The surface this nanobody covers on small ribosomal subunit protein uS9 is made of helices, neighbouring strands and loops, with nonpolar side chains lying among acidic ones.

Target sequence: MIAVKKDKINGDALGTGRRKSSVARVRVRPGSGKITINGKSIEEYFVNDQHRYAITETLEAAGLTESVDLLIRVSGGGMTGQAGAVRMGLARALCSHDEALHDPMREGSFLTRDSRMKERKKPGLRGARRGVQFSKR

Starting nanobody: QVKLQESGGGLVQPGGSLRLSCASSVPIRRLFLMGWYRQAPGKQRELVAGIFGGGKTYYADSVKGRFTISRDDAKNTVFLQMNSLTTEDTAVYYCNARIFDEPGYNQYWGQGTQVTVSS

Residues are numbered sequentially along each chain, without an antibody numbering scheme. All structures and outcomes here come from computational prediction of the interface, and none is measured. Each mutant is compared with the reference, the best design up to that point.

## Mutant 1: G104M and Y105T

Q: What happens to predicted affinity when G104M and Y105T are introduced into the binder's CDR3?

A: It falls sharply. In the reference, binder G104 only grazes target G11 and P30, while Y105 hydrogen-bonds to the backbone of target K6 and rests against H97. The mutant cannot be placed reliably on the target. Losing either glycine's flexibility or tyrosine's ring could be responsible.

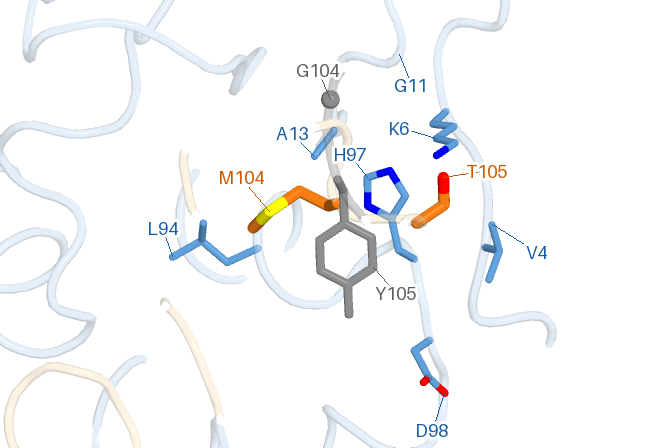
G104M and Y105T laid onto the reference pose near target K6, G11 and H97, with old side chains gray, new ones orange and target residues blue. Each close-up shows one of several predicted models, with close polar atoms joined by dashes; the description keeps to bonds found in a majority of the models.

## Mutant 2: R98L

Q: Could R98L, in CDR3, boost binding to the target?

A: No, it is predicted to reduce binding greatly. Binder R98 forms a salt bridge with target D98 and lies against target L101. Leucine could suit that nonpolar neighbour but cannot pair with an acid, which may be why no dependable pose emerges.

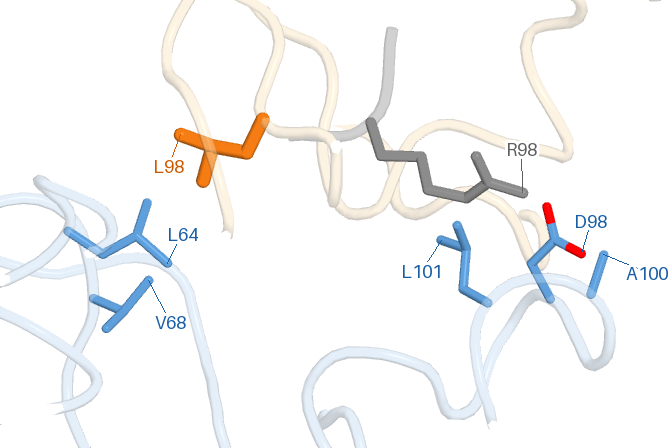
R98L with target D98, A100 and L101.

## Mutant 3: Q107W

Q: Is Q107W, in CDR3, a help, a hindrance, or neither for binding?

A: A hindrance, the model predicts. Binder Q107 makes only slight contact with target D98, and with tryptophan the binding arrangement becomes uncertain. A bulky ring may fit poorly beside this acidic residue.

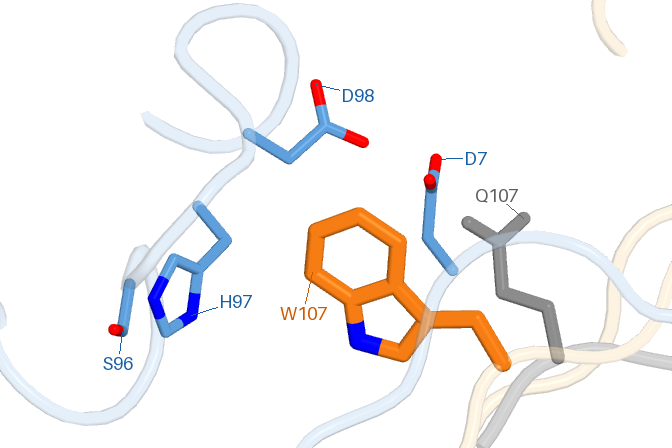
Q107W with target D7, H97 and D98.

## Mutant 4: Y58F

Q: How does predicted affinity respond to Y58F in CDR2?

A: It falls. Binder Y58 lies against target D103, P104 and E107, and the mutant has no trustworthy pose. Phenylalanine lacks only the hydroxyl, which may suit these acidic surroundings, although no hydrogen bond is seen to confirm that.

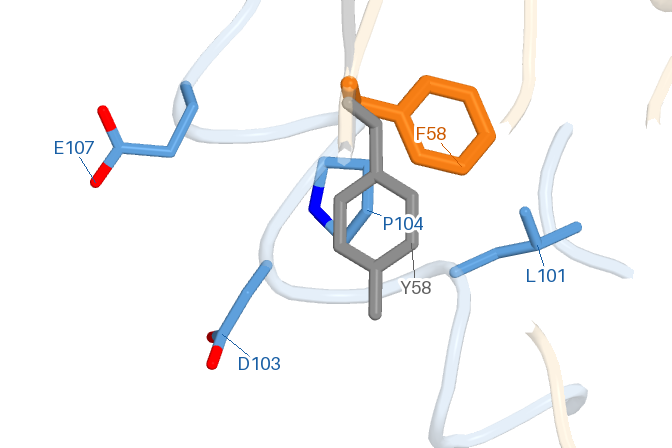
Y58F with target D103, P104 and E107.

## Mutant 5: F100W

Q: Could F100W, in CDR3, strengthen binding?

A: Yes, the prediction is stronger binding. Binder F100 sits in a nonpolar patch formed by target A13, V28, L64, V68 and L94. Tryptophan keeps these neighbours and also reaches target R29 and P30, so the larger ring probably covers the patch more fully. Elsewhere, binder F32 now meets target L101, binder L33 meets target P104, and binder P103 meets target K8. The reference now carries F100W.

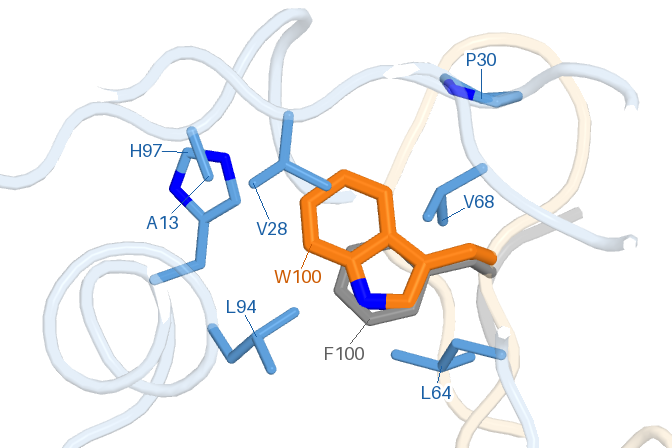
F100W with target A13, V28, P30, L64, V68 and L94.

## Mutant 6: Y105N and Y108W

Q: What is your verdict on Y105N with Y108W, both in CDR3?

A: A major hindrance to predicted binding. In the new reference, binder Y105 nestles against target I9, H97, D98 and L101, hydrogen-bonds to D98, and pairs backbone to backbone with I9. Binder Y108 leans on target K6. The mutant yields no reliable complex. Asparagine offers much less packing surface and tryptophan needs more room, but their effects cannot be separated here.

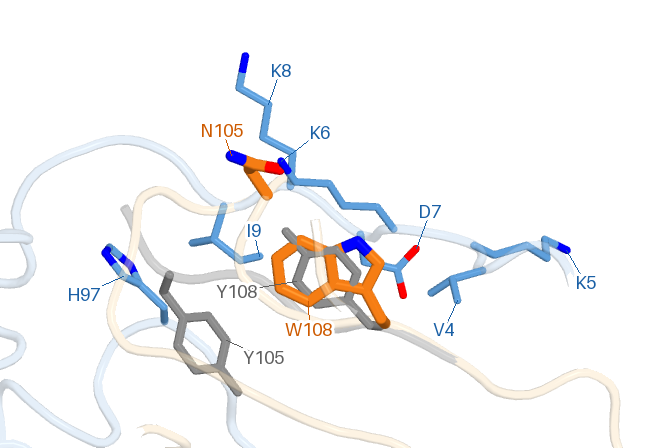
Y105N and Y108W laid onto the reference pose near target K6, I9 and H97.

## Mutant 7: G54S

Q: What happens to predicted affinity when G54S enters CDR2?

A: It drops steeply. The backbone of binder G54 hydrogen-bonds to that of target A61, in a helix. With serine, the model finds no convincing placement. Such a close approach may leave no space for a side chain, or may need a backbone shape that glycine adopts most easily.

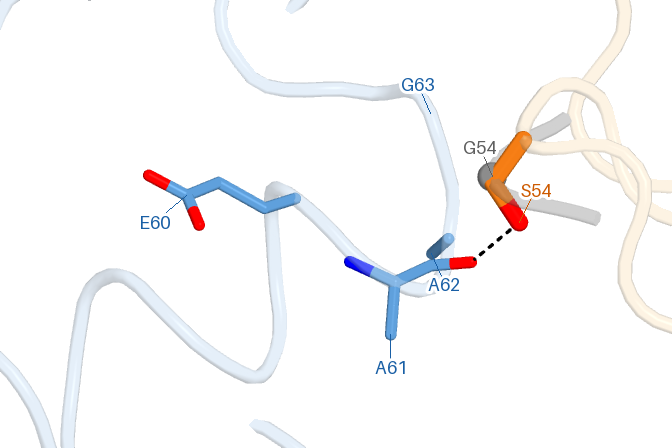
G54S with target E60, A61, A62 and G63.

## Mutant 8: Q107N

Q: Might Q107N, in CDR3, improve binding?

A: No, binding is expected to weaken. In this reference, binder Q107 hydrogen-bonds to target D98 and shares a backbone hydrogen bond with target D7. Asparagine loses both and merely brushes D98, though binder F52 gains contact with target A62. With tryptophan also faring worse, the position seems to suit an amide of glutamine's length.

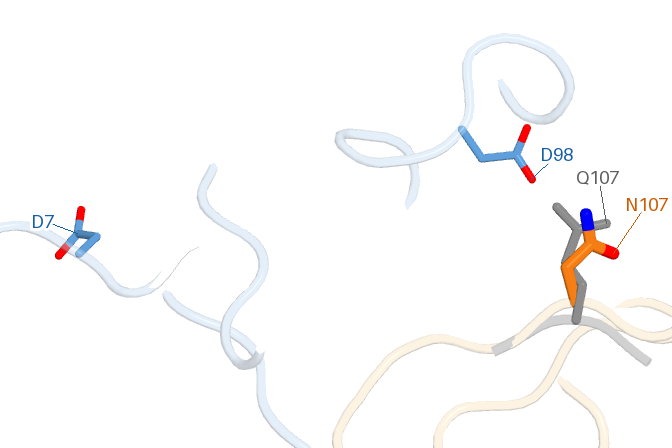
Q107N with target D7 and D98.

## Mutant 9: P103Y

Q: Does P103Y, in CDR3, help binding, hinder it, or do neither?

A: It helps, according to the prediction. Binder P103 rests on target K8, whereas tyrosine only skims target P30, and binder Y108 loses its contact with target K6. These contacts do not explain the gain. Removing proline might let the loop settle differently, but that is conjecture. P103Y joins F100W in the reference.

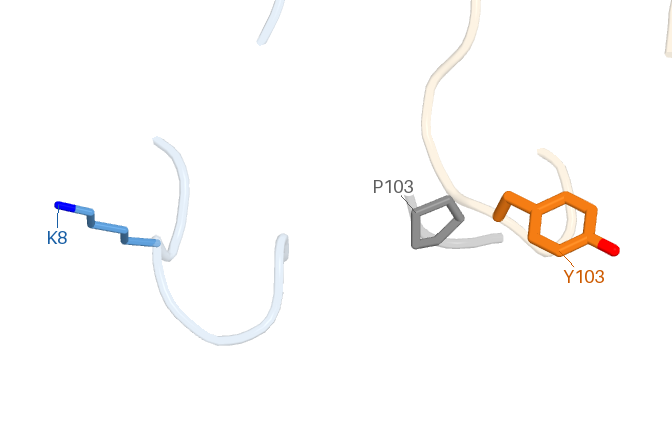
P103Y with target K8.

## Mutant 10: R98F and Y105L

Q: Where does predicted affinity go with R98F and Y105L in CDR3?

A: Far down. Binder R98 and Y105 both lie against target L101 and both engage target D98, through a salt bridge and a hydrogen bond respectively. Neither replacement side chain can make those bonds, and no credible pose is found. Leaving the acid without these partners is a plausible cause, though the blame cannot be divided.

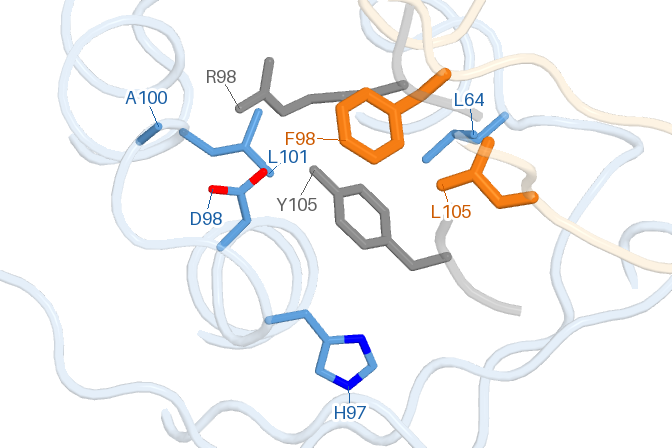
R98F and Y105L laid onto the reference pose near target H97, D98 and L101.

## Mutant 11: Y105L

Q: Could Y105L on its own boost binding?

A: No, predicted binding is much weaker. Binder Y105 covers target H97, D98 and L101 and hydrogen-bonds to D98, while leucine hardly reaches H97. Binder Q107 also loses its bond to target D98, and binder K56 leaves target F110, although binder W100 gains contact with target L94. Tyrosine's ring and hydroxyl apparently do work that a greasy side chain alone cannot.

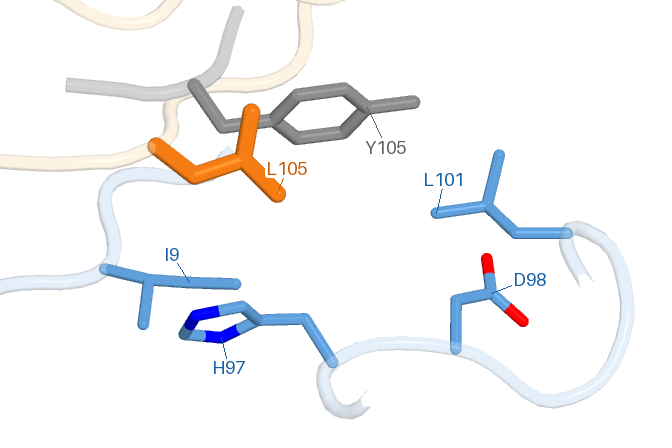
Y105L with target I9, H97, D98 and L101.

## Mutant 12: K56R

Q: How would you judge K56R, in CDR2: help, hindrance, or neither?

A: A large hindrance, as modelled. Binder K56 touches target A61, G108 and F110 and hydrogen-bonds to the G108 backbone. Arginine keeps all of this and adds a salt bridge with target E57, while binder W100 picks up target L94. However, arginine also comes near the positive charge of target R87. Repulsion may contribute, and a new salt bridge evidently does not guarantee a better design.

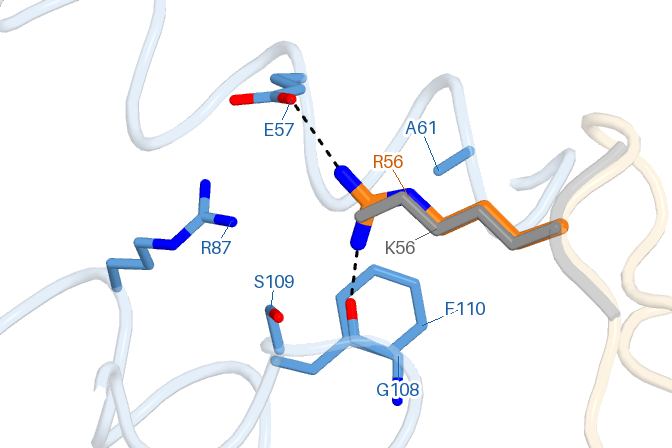
K56R with target E57, A61, R87, G108 and F110.

## Mutant 13: K56R and Y105L

Q: What happens to predicted affinity when K56R in CDR2 and Y105L in CDR3 are combined?

A: It falls, though less than with either mutation alone. Binder R56 keeps lysine's contacts and bridges to target E57, this time without approaching R87. Binder L105 gives up tyrosine's packing and hydrogen bond, just grazing target D7 and L101. Binder Q107 again loses its bond to target D98, while binder W100 gains target P30. Avoiding R87 may soften the loss, but the contacts do not explain why the pair beats Y105L alone.

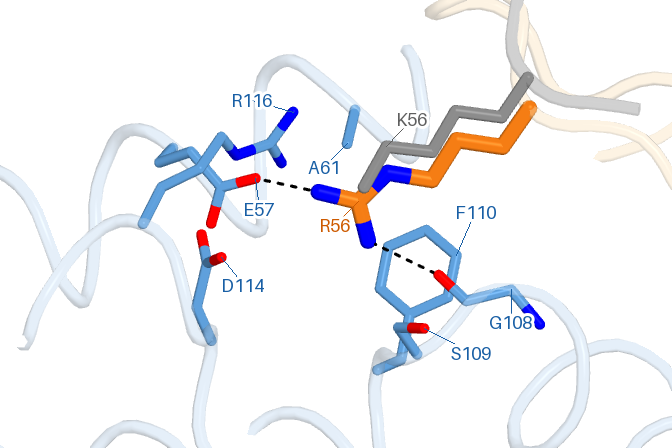
K56R with target E57, A61, G108 and F110.

## Mutant 14: L31V and Y59N

Q: Could L31V in CDR1, together with Y59N in CDR2, enhance binding?

A: Yes, binding is predicted to improve. Both positions are peripheral: before and after, binder residue 31 lightly touches target A62 and binder residue 59 lightly touches target E107. The contacts change elsewhere. Binder W100 gains target P30, Y105 gains target I9, and N106 gains target K6, while binder K56 loses target F110. The benefit may be indirect, and neither mutation can be credited alone. Both enter the reference.

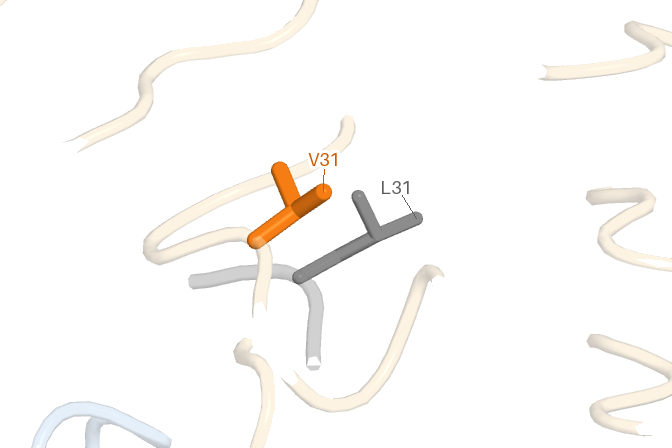
L31V, with no target residue close enough to be drawn.

## Mutant 15: E102P and Y105L

Q: Are E102P and Y105L, in CDR3, a help, a hindrance, or neither?

A: A severe hindrance in the prediction. Binder residue 102 stays at the fringe of target P30 as either glutamate or proline. Binder L105 retains contact with target H97 but loses tyrosine's packing against I9, D98 and L101 and its hydrogen bonds to I9 and D98. Binder L33, Y108 and Q111 also part from target L101, V4 and I2, respectively. The result resembles Y105L alone, leaving proline's share unknown.

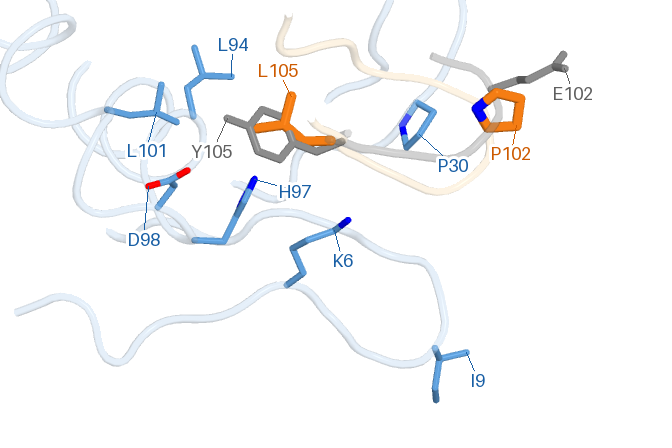
E102P and Y105L with target I9, P30, H97, D98 and L101.

## Mutant 16: R98I

Q: How does predicted affinity change with R98I in CDR3?

A: It falls heavily. Isoleucine preserves the contact with target L101 but gives up arginine's salt bridge to target D98. Binder F32 and L33 also lose target L101, and binder W100 loses target P30. Every nonpolar replacement tried here fares badly, suggesting that the charge pair helps hold the surrounding interface together.

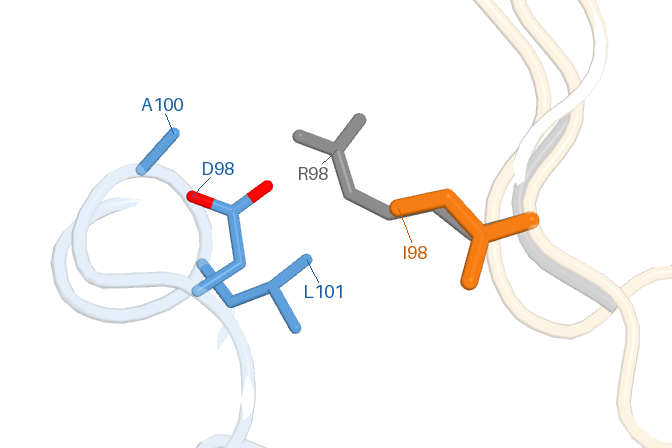
R98I with target D98, A100 and L101.

## The final design and the target's preferences

The best design overall is mutant 14, carrying L31V, Y59N, F100W and P103Y. Its predicted binding is far better than that of the starting nanobody, and its interface is modelled with confidence.

Final sequence: QVKLQESGGGLVQPGGSLRLSCASSVPIRRVFLMGWYRQAPGKQRELVAGIFGGGKTYNADSVKGRFTISRDDAKNTVFLQMNSLTTEDTAVYYCNARIWDEYGYNQYWGQGTQVTVSS

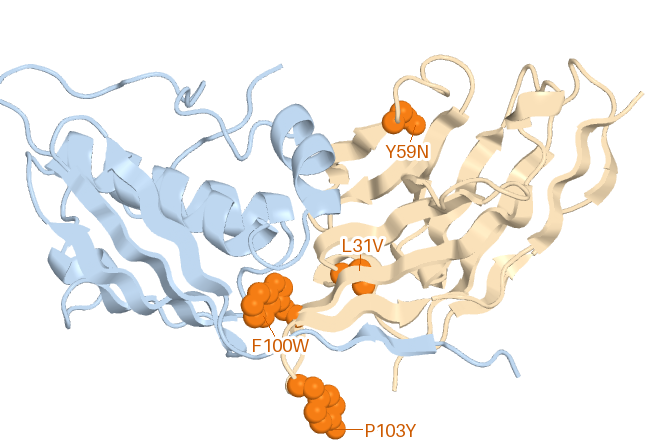
The whole final complex, with the target pale blue, the binder pale orange and the side chains that differ from the start shown as orange spheres.

The predictions favor a large aromatic residue at binder position 100, with tryptophan preferred to phenylalanine over the nonpolar patch around target V28, L64 and V68. Beside it, they favor polar partners for target D98: arginine at binder position 98 for the salt bridge, tyrosine at 105 for packing and hydrogen bonding, and glutamine at 107 for reach.

In CDR2, they favor glycine at 54 against target A61, lysine at 56 by the target G108 backbone, and tyrosine at 58 over target P104. Tyrosine at binder position 103 and the V31 and N59 pair are also preferred, for unclear reasons. Binder F32, L33 and F52 add nonpolar packing, and framework residues such as W109 meet the target's N-terminal segment, but these positions remain untested.

The changes to avoid, according to the predictions, are nonpolar substitutes for the partners of target D98, a shorter or bulkier residue at binder position 107, serine at 54, arginine at 56, and removal of the hydroxyl at 58.